# Nanobody replacements at a surface of thiamine-phosphate synthase

The nanobody covered a mixed surface on thiamine-phosphate synthase from Bacteroidota: aromatic and aliphatic side chains on several strands, loops bearing charged groups, and the nonpolar face of the C-terminal helix.

Target sequence: MFITLQDSQYSIKDQVGDYLAGGGQLVQFRVKGHLPRGLEREAGMIQRKCEQAEARMIVNDYVDVAQEVGAWGVHLGQDDASPKAARATLRPDAVVGATAHSWEEVLALKNAPIDYIGLGPLHFTSTKTNLAQILGYQGVEDILGKMLSANINIPVYVVGGVENQDVRPLIKMGAYGVAVSGSIALASDIVFATQKFLESIAKGIR

Starting nanobody: QVQLQESGGGLVQAGGSLRLSCAASGSIFEIFDGGWYRQAPGKQREFVAISGYRGSRPAGSVKGRFTISRDNAKNTVYLQMNSLEPEDTAVYYCNVLIVFFLYWGQGTQVTVSA

Backbone model:
């Protein structure tokens, strides 16, 4: 899953265009801050690009935008609409994802009407203020192990500082997939970076 | 390589039943979501039903007649079609997501005679 990055040298349009050209099929449109008028138009443009490429788009946070543009689904944080409220707003086939940072947060989502968990952050990034919440490989493996023991079968996409070399170890631990942002959006060649991630994923799922 | 095997289509009289199957092979991962779309002659492809992690979501036009289900051990999605009507005549396509890859079935003809 590619999560768009506002702080890239590339526009979100160009990031998605090159990701799709590299064979990417799963986009999370993520824009933080205040963009109420331009947001639906930009999301609508990205949705059309995904449709033309037979790819799927998730909208981060904004349930009404996802419904308006006909997105495949939404990804929700703790401060967003509840999964139940999002499910009631969206069309029946829409996907709902939710963020978790700990076993306790995963456990709180056990009975929520969600289709996947975004589990992270995996790595320490330069974002200093969240050091206590960094899971690392051990934290991810422990949480996945607890989920298995508790018969929680919700698919997990591991997120936060994910690089290409992390893909195969994470799949081996039982992660369903990965969500990447900077490793693609900040690459000098987004098409090539996307191809490398897809190659690693294809090897991991065999 | 991931491959889809569709089966269960054919000719049936109105009021009859069919069960479509879509089995994925060549992956150690389960289907994330799996669903069915249909295309009648001269019409656009339309959504029929989807099975996600937490349950099935049928289209309103088939609610109460069609049931989607999955068998994760067999990596297979099923469409049970009951009370079939002539307007259900179409090519039915399986569509599945596995990890990051979308897969389409070849299509299965369903014909409902009056």
């Amino acid at each position: 899953m590619f999560i768009t990055l506002q702080d890239s040298q590339y526009s979100i349009k160009d990031q998605v265009g090159d990701y799709l050209a590299g064979g990417g099929q799963l986009v999370q449109f993520r824009v933080k801050g205040h963009l109420p008028r331009g947001l639906e138009r930009e999301a609508g443009m990205i949705q059309r690009k995904c449709e033309q490429a037979e790819a799927r788009m998730i909208v981060n946070d904004y349930v009404d935008v996802a419904q308006e543009v006909g997105a495949w689904g939404v990804h929700l944080g703790q401060d967003d609409a509840s999964p139940k409220a999002a499910r009631a707003t969206l069309r029946p086939d829409a996907v709902v994802g939710a963020t978790a940072h700990s076993w306790e947060e995963v456990l709180a989502l056990k009975n929520a009407p969600i289709d996947y968990i975004g589990l992270g952050p995996l790595h320490f990034t330069s974002t200093k203020t969240n050091l206590a919440q960094i899971l690392g490989y051990q934290g991810v493996e422990d949480i996945l192990g607890k989920m298995l023991s508790a018969n929680i079968n919700i698919p997990v996409y591991v997120v936060g500082g994910v690089e290409n070399q992390d893909v195969r170890p994470l799949i081996k631990m039982g992660a369903y997939g990965v969500a990447v942002s900077g490793s693609i959006a900040l690459a000098s060649d987004i098409v090539f970076a996307t191809q490398k991630f897809l190659e690693s994923i294809a090897k991991g799922i065999r | 390589q991931v491959q889809l095997q569709e089966s269960g289509g054919g000719l049936v009289q109105a009021g009859g039943s069919l069960r479509l199957s879509c089995a994925a092979s060549g992956s150690i991962f389960e289907i994330f979501d799996g669903g069915w779309y249909r295309q009648a002659p001269g019409k656009q492809r339309e959504f029929v039903a989807i099975s996600g992690y937490r349950g099935s979501r049928p289209a309103g036009s088939v609610k109460g007649r069609f049931t989607i289900s999955r068998d994760n051990a067999k990596n297979t999605v099923y469409l049970q079609m009951n009370s079939l009507e002539p307007e259900d005549t179409a090519v039915y396509y399986c569509n599945v997501l596995i990890v990051f890859f979308l897969y389409w079935g070849q299509g299965t003809q369903v014909t409902v005679s009056a």

Every structure and every effect on binding came from computational prediction, and none was measured. Each variant carried one replacement in the nanobody and was compared with the template, the best design up to that point. Numbering ran sequentially along each chain, without an antibody scheme.

## 1. Leu102Pro

Leu102 in CDR3 lay against target Gln25 and Arg56 and made a backbone hydrogen bond to Gln25. The prediction for Leu102Pro was that binding went down. The variant could not be placed reliably on the target. Proline lacks a backbone NH and restricts the chain, either of which may have disrupted the bond to Gln25.

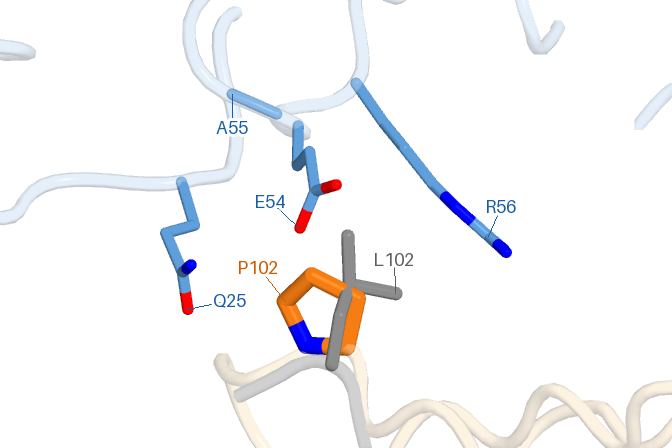
Leu102Pro near target Gln25, Glu54 and Arg56, with the old side chain gray, the new one orange and target residues blue. In every panel, a dashed line is a polar contact in that particular model; the text counts only contacts that most of the models share.

## 2. Phe101Arg

Phe101 in CDR3 rested on Leu198, Ile201, Ala202 and Ile205 of the target helix. Judged against the template, Phe101Arg conferred greatly improved predicted binding, and the variant became the template.

Arg101 only grazed target Gln25. Its neighbor Phe100 left target Met1 and Leu26 and reached Ala202 on the helix, while binder Val99 lost contact with target Ile201. Since arginine itself touched so little, the gain may have come from the loop settling differently once two adjacent phenylalanines no longer competed for the helix.

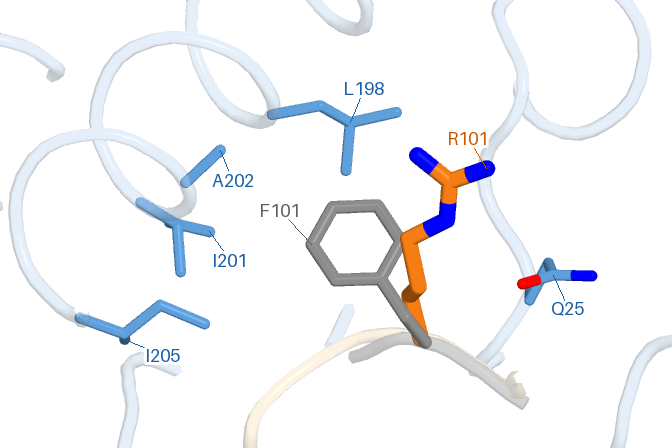
Phe101Arg with target Gln25, Leu198, Ile201, Ala202 and Ile205.

## 3. Tyr103Phe

Tyr103 in CDR3 made only glancing contact with target Ile205. Of the template and the Tyr103Phe variant, the better predicted binder was the template, by a wide margin. Phe103 had no persistent target contact, and the backbone hydrogen bond between binder Ile28 and target Ile205 disappeared. The missing hydroxyl may have helped position the loops, though the contacts did not show how.

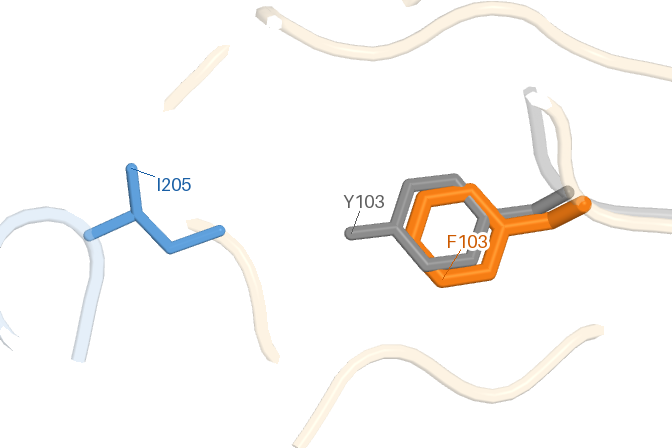
Tyr103Phe beside target Ile205.

## 4. Glu30Arg

Glu30 in CDR1 hydrogen-bonded through its backbone to target Tyr176. The predicted effect of Glu30Arg on binding was strongly unfavorable. The nanobody took a different pose, in which Arg30 formed a salt bridge with target Asp115 and bonded to the Pro92 backbone, but sat near the like charge of Arg87. The charge reversal apparently favored an arrangement whose new bonds did not make up for the original fit.

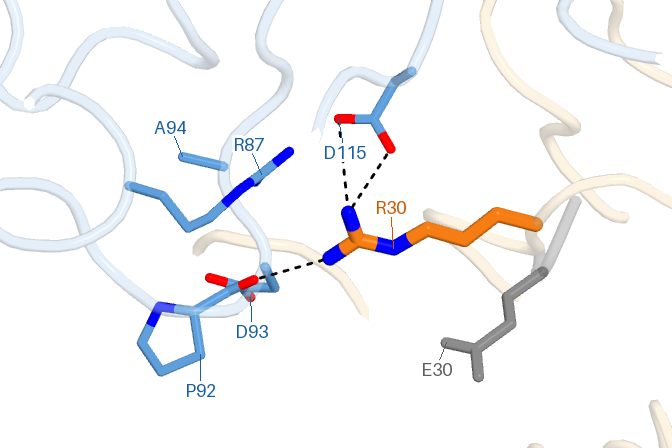
Glu30Arg with target Arg87, Pro92, Asp93 and Asp115, the template laid onto the variant's pose.

## 5. Phe32Ser

Phe32 in CDR1 nestled among target Trp72, Val95, Asp115, Tyr116, Pro155, Tyr157 and Tyr176, and its backbone bonded to Tyr176. For Phe32Ser, predicted binding was sharply down. No dependable binding mode emerged. A small polar serine presumably could not fill this largely hydrophobic pocket as the phenyl ring had.

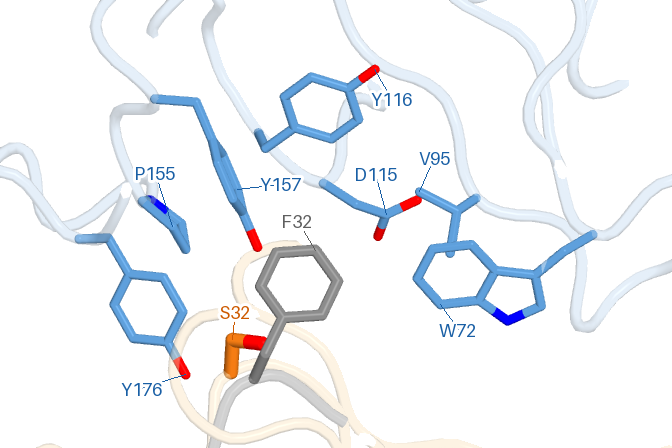
Phe32Ser among target Trp72, Val95, Tyr116, Pro155 and Tyr176.

## 6. Val99Leu

Val99 in CDR3 made backbone hydrogen bonds to target Tyr157 and Tyr176 and leaned on Tyr176 and Ile205. Relative to the template, Val99Leu greatly diminished predicted binding. The variant's placement was uncertain. The longer leucine may have crowded a spot where the backbone had to approach the tyrosines closely.

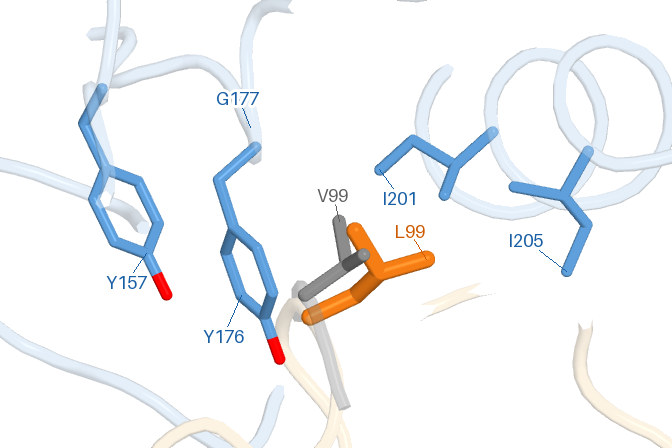
Val99Leu with target Tyr157, Tyr176, Ile201 and Ile205.

## 7. Val99Gly

Val99Gly removed the same side chain from its place against target Tyr176 and Ile205. Between template and variant, neither was clearly the better predicted binder, and valine was kept.

Gly99 retained the backbone bond to Tyr176 but not the one to Tyr157. Binder Phe100 lost contact with target Leu198, Ile201 and Ala202. In possible compensation, binder Val2 reached target Ile205 and binder Arg54 formed a salt bridge with target Asp115. Position 99 seemed to tolerate less bulk more readily than more.

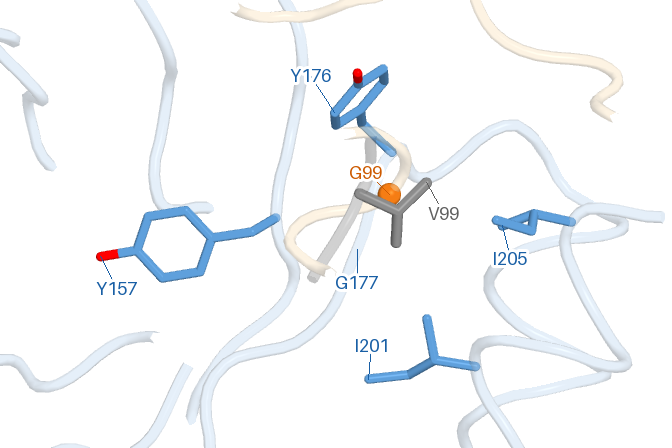
Val99Gly with target Tyr157, Tyr176, Ile201 and Ile205.

## 8. Arg54Pro

Arg54 in CDR2 hydrogen-bonded to the backbone of target Lys110, Ala112 and Ile114. The effect of Arg54Pro was computed to be strongly unfavorable. Pro54 lay against target Pro113 and Ile114 but had no donor for those bonds. Binder Tyr37 and Phe47 gained contacts with target Asp93 and Pro92, respectively, while binder Ile28 lost its bond to Ile205. Losing the arginine tether probably let the nanobody shift.

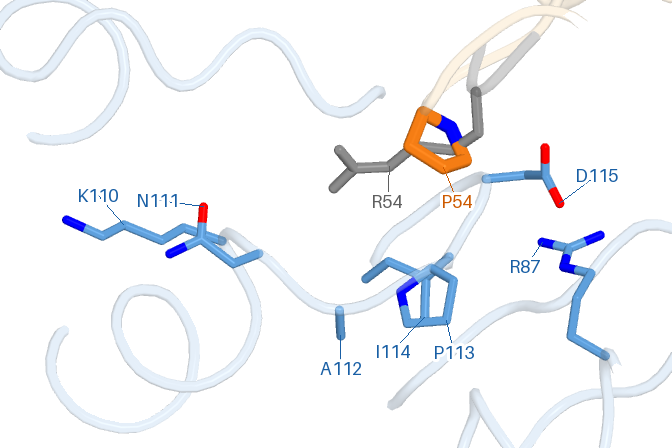
Arg54Pro beside target Lys110, Ala112, Pro113 and Ile114.

## 9. Ile31Leu

Ile31 in CDR1 only brushed target Tyr176. The prediction for Ile31Leu put binding far down. Leu31 touched Tyr176 just as lightly, but binder Ile28 lost both its packing and its hydrogen bond with target Ile205, and binder Phe32 left target Asp115. New contacts from binder Arg54 and Trp104 did not compensate. The β-branched isoleucine may have served mainly to hold CDR1 in shape.

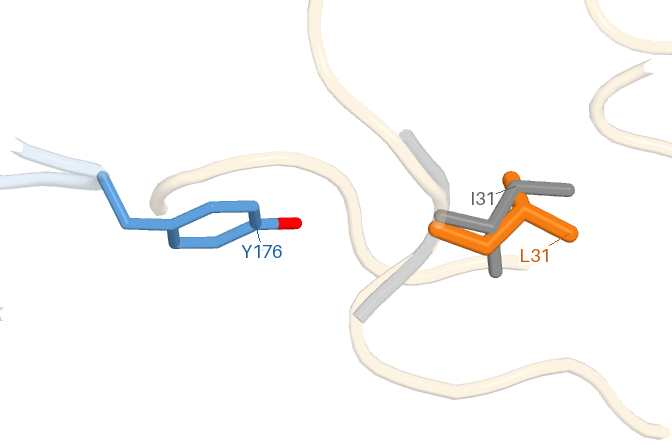
Ile31Leu beside target Tyr176.

## 10. Gly26Ser

Gly26 in CDR1 skimmed target Ile205 and Arg206. Compared with the template, Gly26Ser conferred much weaker predicted binding. No trustworthy pose was found. The slight contacts did not explain this, although glycine permits backbone angles that serine disfavors, and the loop may have needed them.

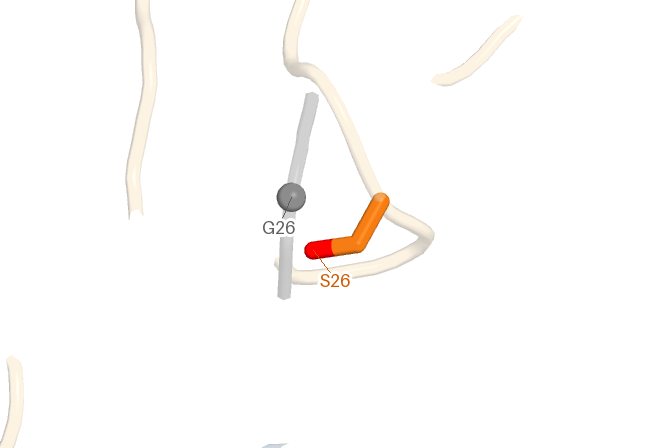
Gly26Ser, with no target residue close enough to be drawn.

## 11. Tyr53Glu

Tyr53 in CDR2 covered target Asp115, Asn153, Ile154 and Pro155 and bonded to the Ile154 backbone. Of the template and the Tyr53Glu variant, the template was predicted to bind far better. The variant lacked a well-defined position on the target. Glutamate gave up the ring against Pro155 and would have brought negative charge near Asp115, and both probably hurt.

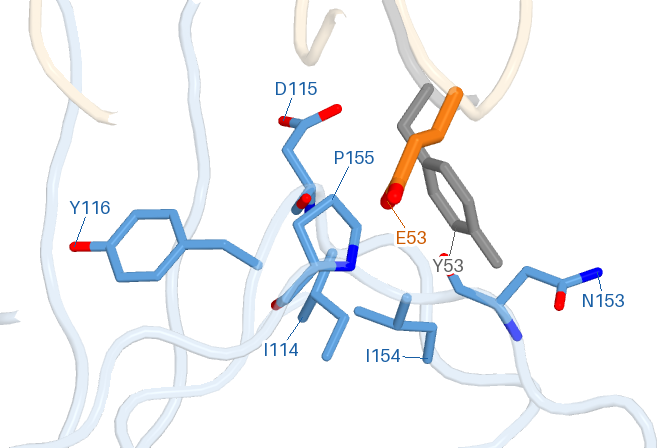
Tyr53Glu with target Asp115, Asn153, Ile154 and Pro155, the variant laid onto the template's pose.

## 12. Arg54Asn

Arg54Asn put a short, neutral amide where arginine had bonded to the backbone of target Lys110, Ala112 and Ile114. Its predicted effect on binding was unfavorable. Asn54 touched target Pro113 and made a backbone bond to Asp115, but the original bonds were gone. As with proline, the nanobody gained contacts around target Pro92 and Asp93 and lost the bond from its Ile28 to target Ile205. Both results suggested that arginine's reach and hydrogen-bond donors mattered.

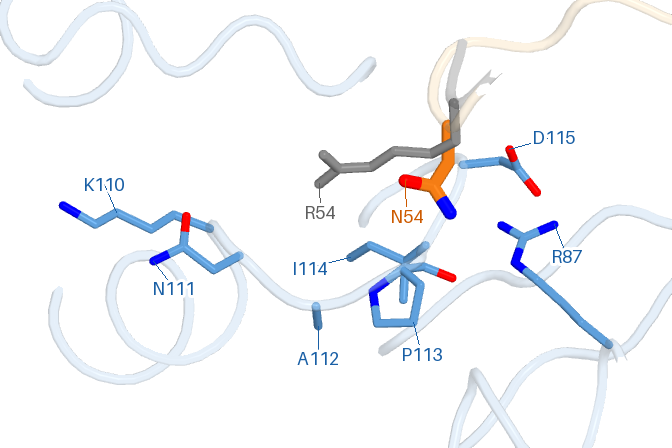
Arg54Asn beside target Lys110, Ala112, Pro113, Ile114 and Asp115.

## 13. Phe32Tyr

Phe32Tyr added a hydroxyl to the ring enclosed by target Trp72, Val95, Tyr116, Pro155 and their neighbors. Predicted binding fell steeply. The complex could not be modelled with confidence. The pocket may have offered the hydroxyl neither room nor a partner. Together with the serine result, this pointed to a site matched to phenylalanine in size and polarity.

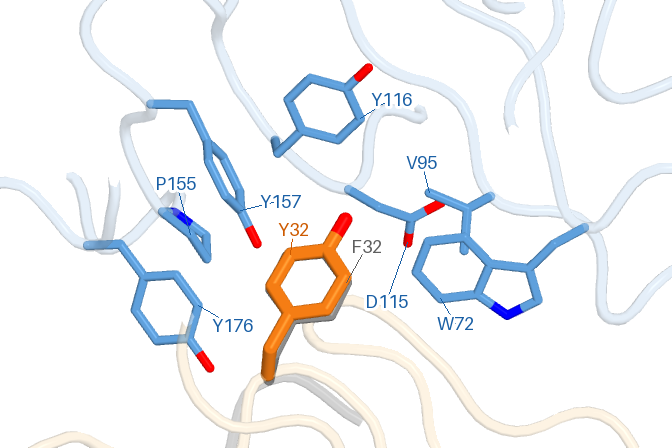
Phe32Tyr among target Trp72, Val95, Tyr116, Pro155 and Tyr176.

## 14. Leu97Phe

Leu97 in CDR3 sat against target Leu26 and Trp72. Judged against the template, Leu97Phe improved predicted binding, and it was carried forward alongside Arg101. Phe97 kept both contacts and extended to target Arg56, which binder Leu102 no longer touched. The broader ring probably filled this patch better, and aromatic faces pair well with both tryptophan and arginine.

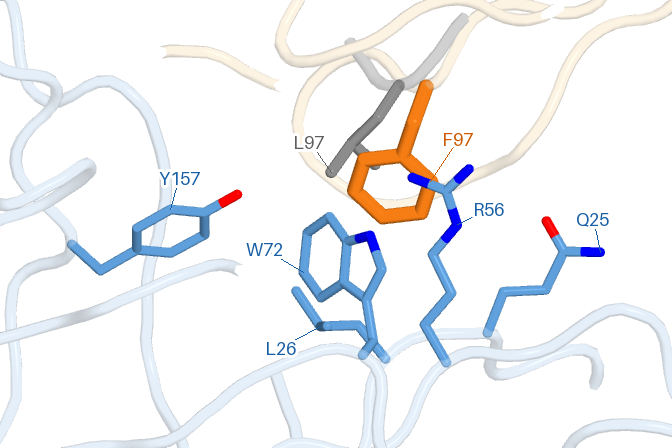
Leu97Phe with target Leu26, Arg56 and Trp72.

## 15. Gly55Asp

Gly55 in CDR2 lay at the fringe of target Pro92 and Asp93. Of the template and the Gly55Asp variant, the template was by far the better predicted binder. Asp55 came close to the like charge of target Asp115. Binder Tyr37 and Phe47 gained contacts at the Pro92–Asp93 loop, while binder Ile28 and Asp33 lost their hydrogen bonds to target Ile205 and Trp72, respectively. Repulsion, or the loss of glycine's flexibility, may have displaced the nanobody.

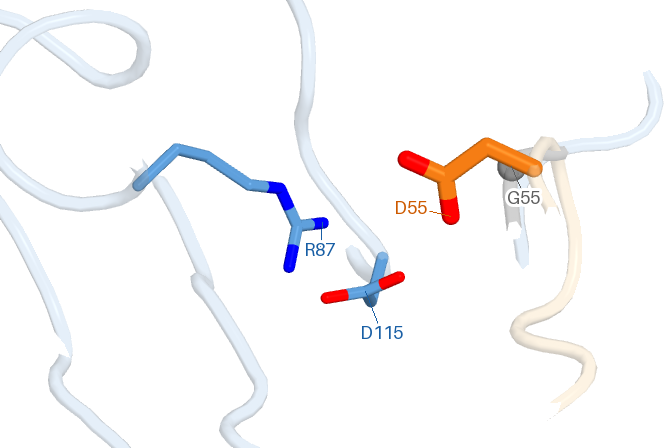
Gly55Asp with target Arg87 and Asp115, the template laid onto the variant's pose.

## 16. Phe100Asp

Phe100 in CDR3 lay along target Leu198, Ile201, Ala202 and Ile205. The predicted effect of Phe100Asp on binding was favorable, and the variant became the template. Asp100 touched only Ile201. Binder Val99 exchanged target Ile205 for Ile201, and a salt bridge between binder Arg45 and target Glu54 was lost. These contacts did not explain the gain, though they suggested that a large hydrophobic group was unnecessary here.

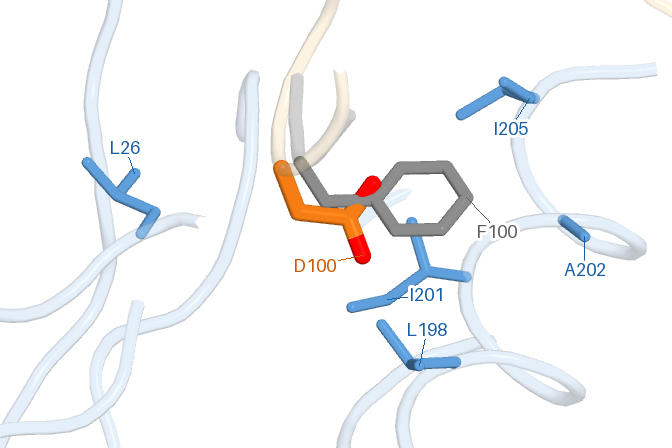
Phe100Asp with target Leu198, Ile201, Ala202 and Ile205.

## The resulting design

The best design combined Leu97Phe, Phe100Asp and Phe101Arg, all in CDR3. It had a confidently modelled interface and was predicted to bind far better than the starting nanobody.

Final sequence: QVQLQESGGGLVQAGGSLRLSCAASGSIFEIFDGGWYRQAPGKQREFVAISGYRGSRPAGSVKGRFTISRDNAKNTVYLQMNSLEPEDTAVYYCNVFIVDRLYWGQGTQVTVSA

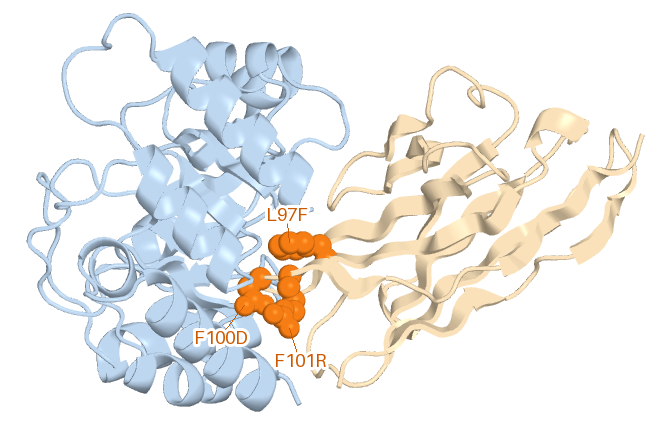
The whole final complex, with the target pale blue, the nanobody pale orange and the side chains that differ from the start as orange spheres.

## What the target wanted from a binder

The predictions favored an interface centered on binder Phe32, in the pocket formed by target Trp72, Val95, Tyr116, Pro155 and Tyr176. They also favored Phe97 against target Leu26, Arg56 and Trp72, Tyr53 over target Pro155, and the long Arg54 reaching the target backbone around Ala112 and Ile114. Binder Phe29 on target Tyr176 and the salt bridge from binder Asp33 to target Arg56 persisted in the final design but were never varied.

In CDR3, the predictions favored charged Asp100 and Arg101 over the original phenylalanines, a residue no larger than valine at 99, and leucine over proline at 102. They disfavored acidic replacements at 53 and 55, near target Asp115, and arginine in place of Glu30. Binder Gly26, Ile31 and Tyr103 were best left alone despite their slight contacts. Finally, the predictions favored preserving the backbone hydrogen bond between binder Ile28 and target Ile205, whose loss repeatedly accompanied weaker modelled binding.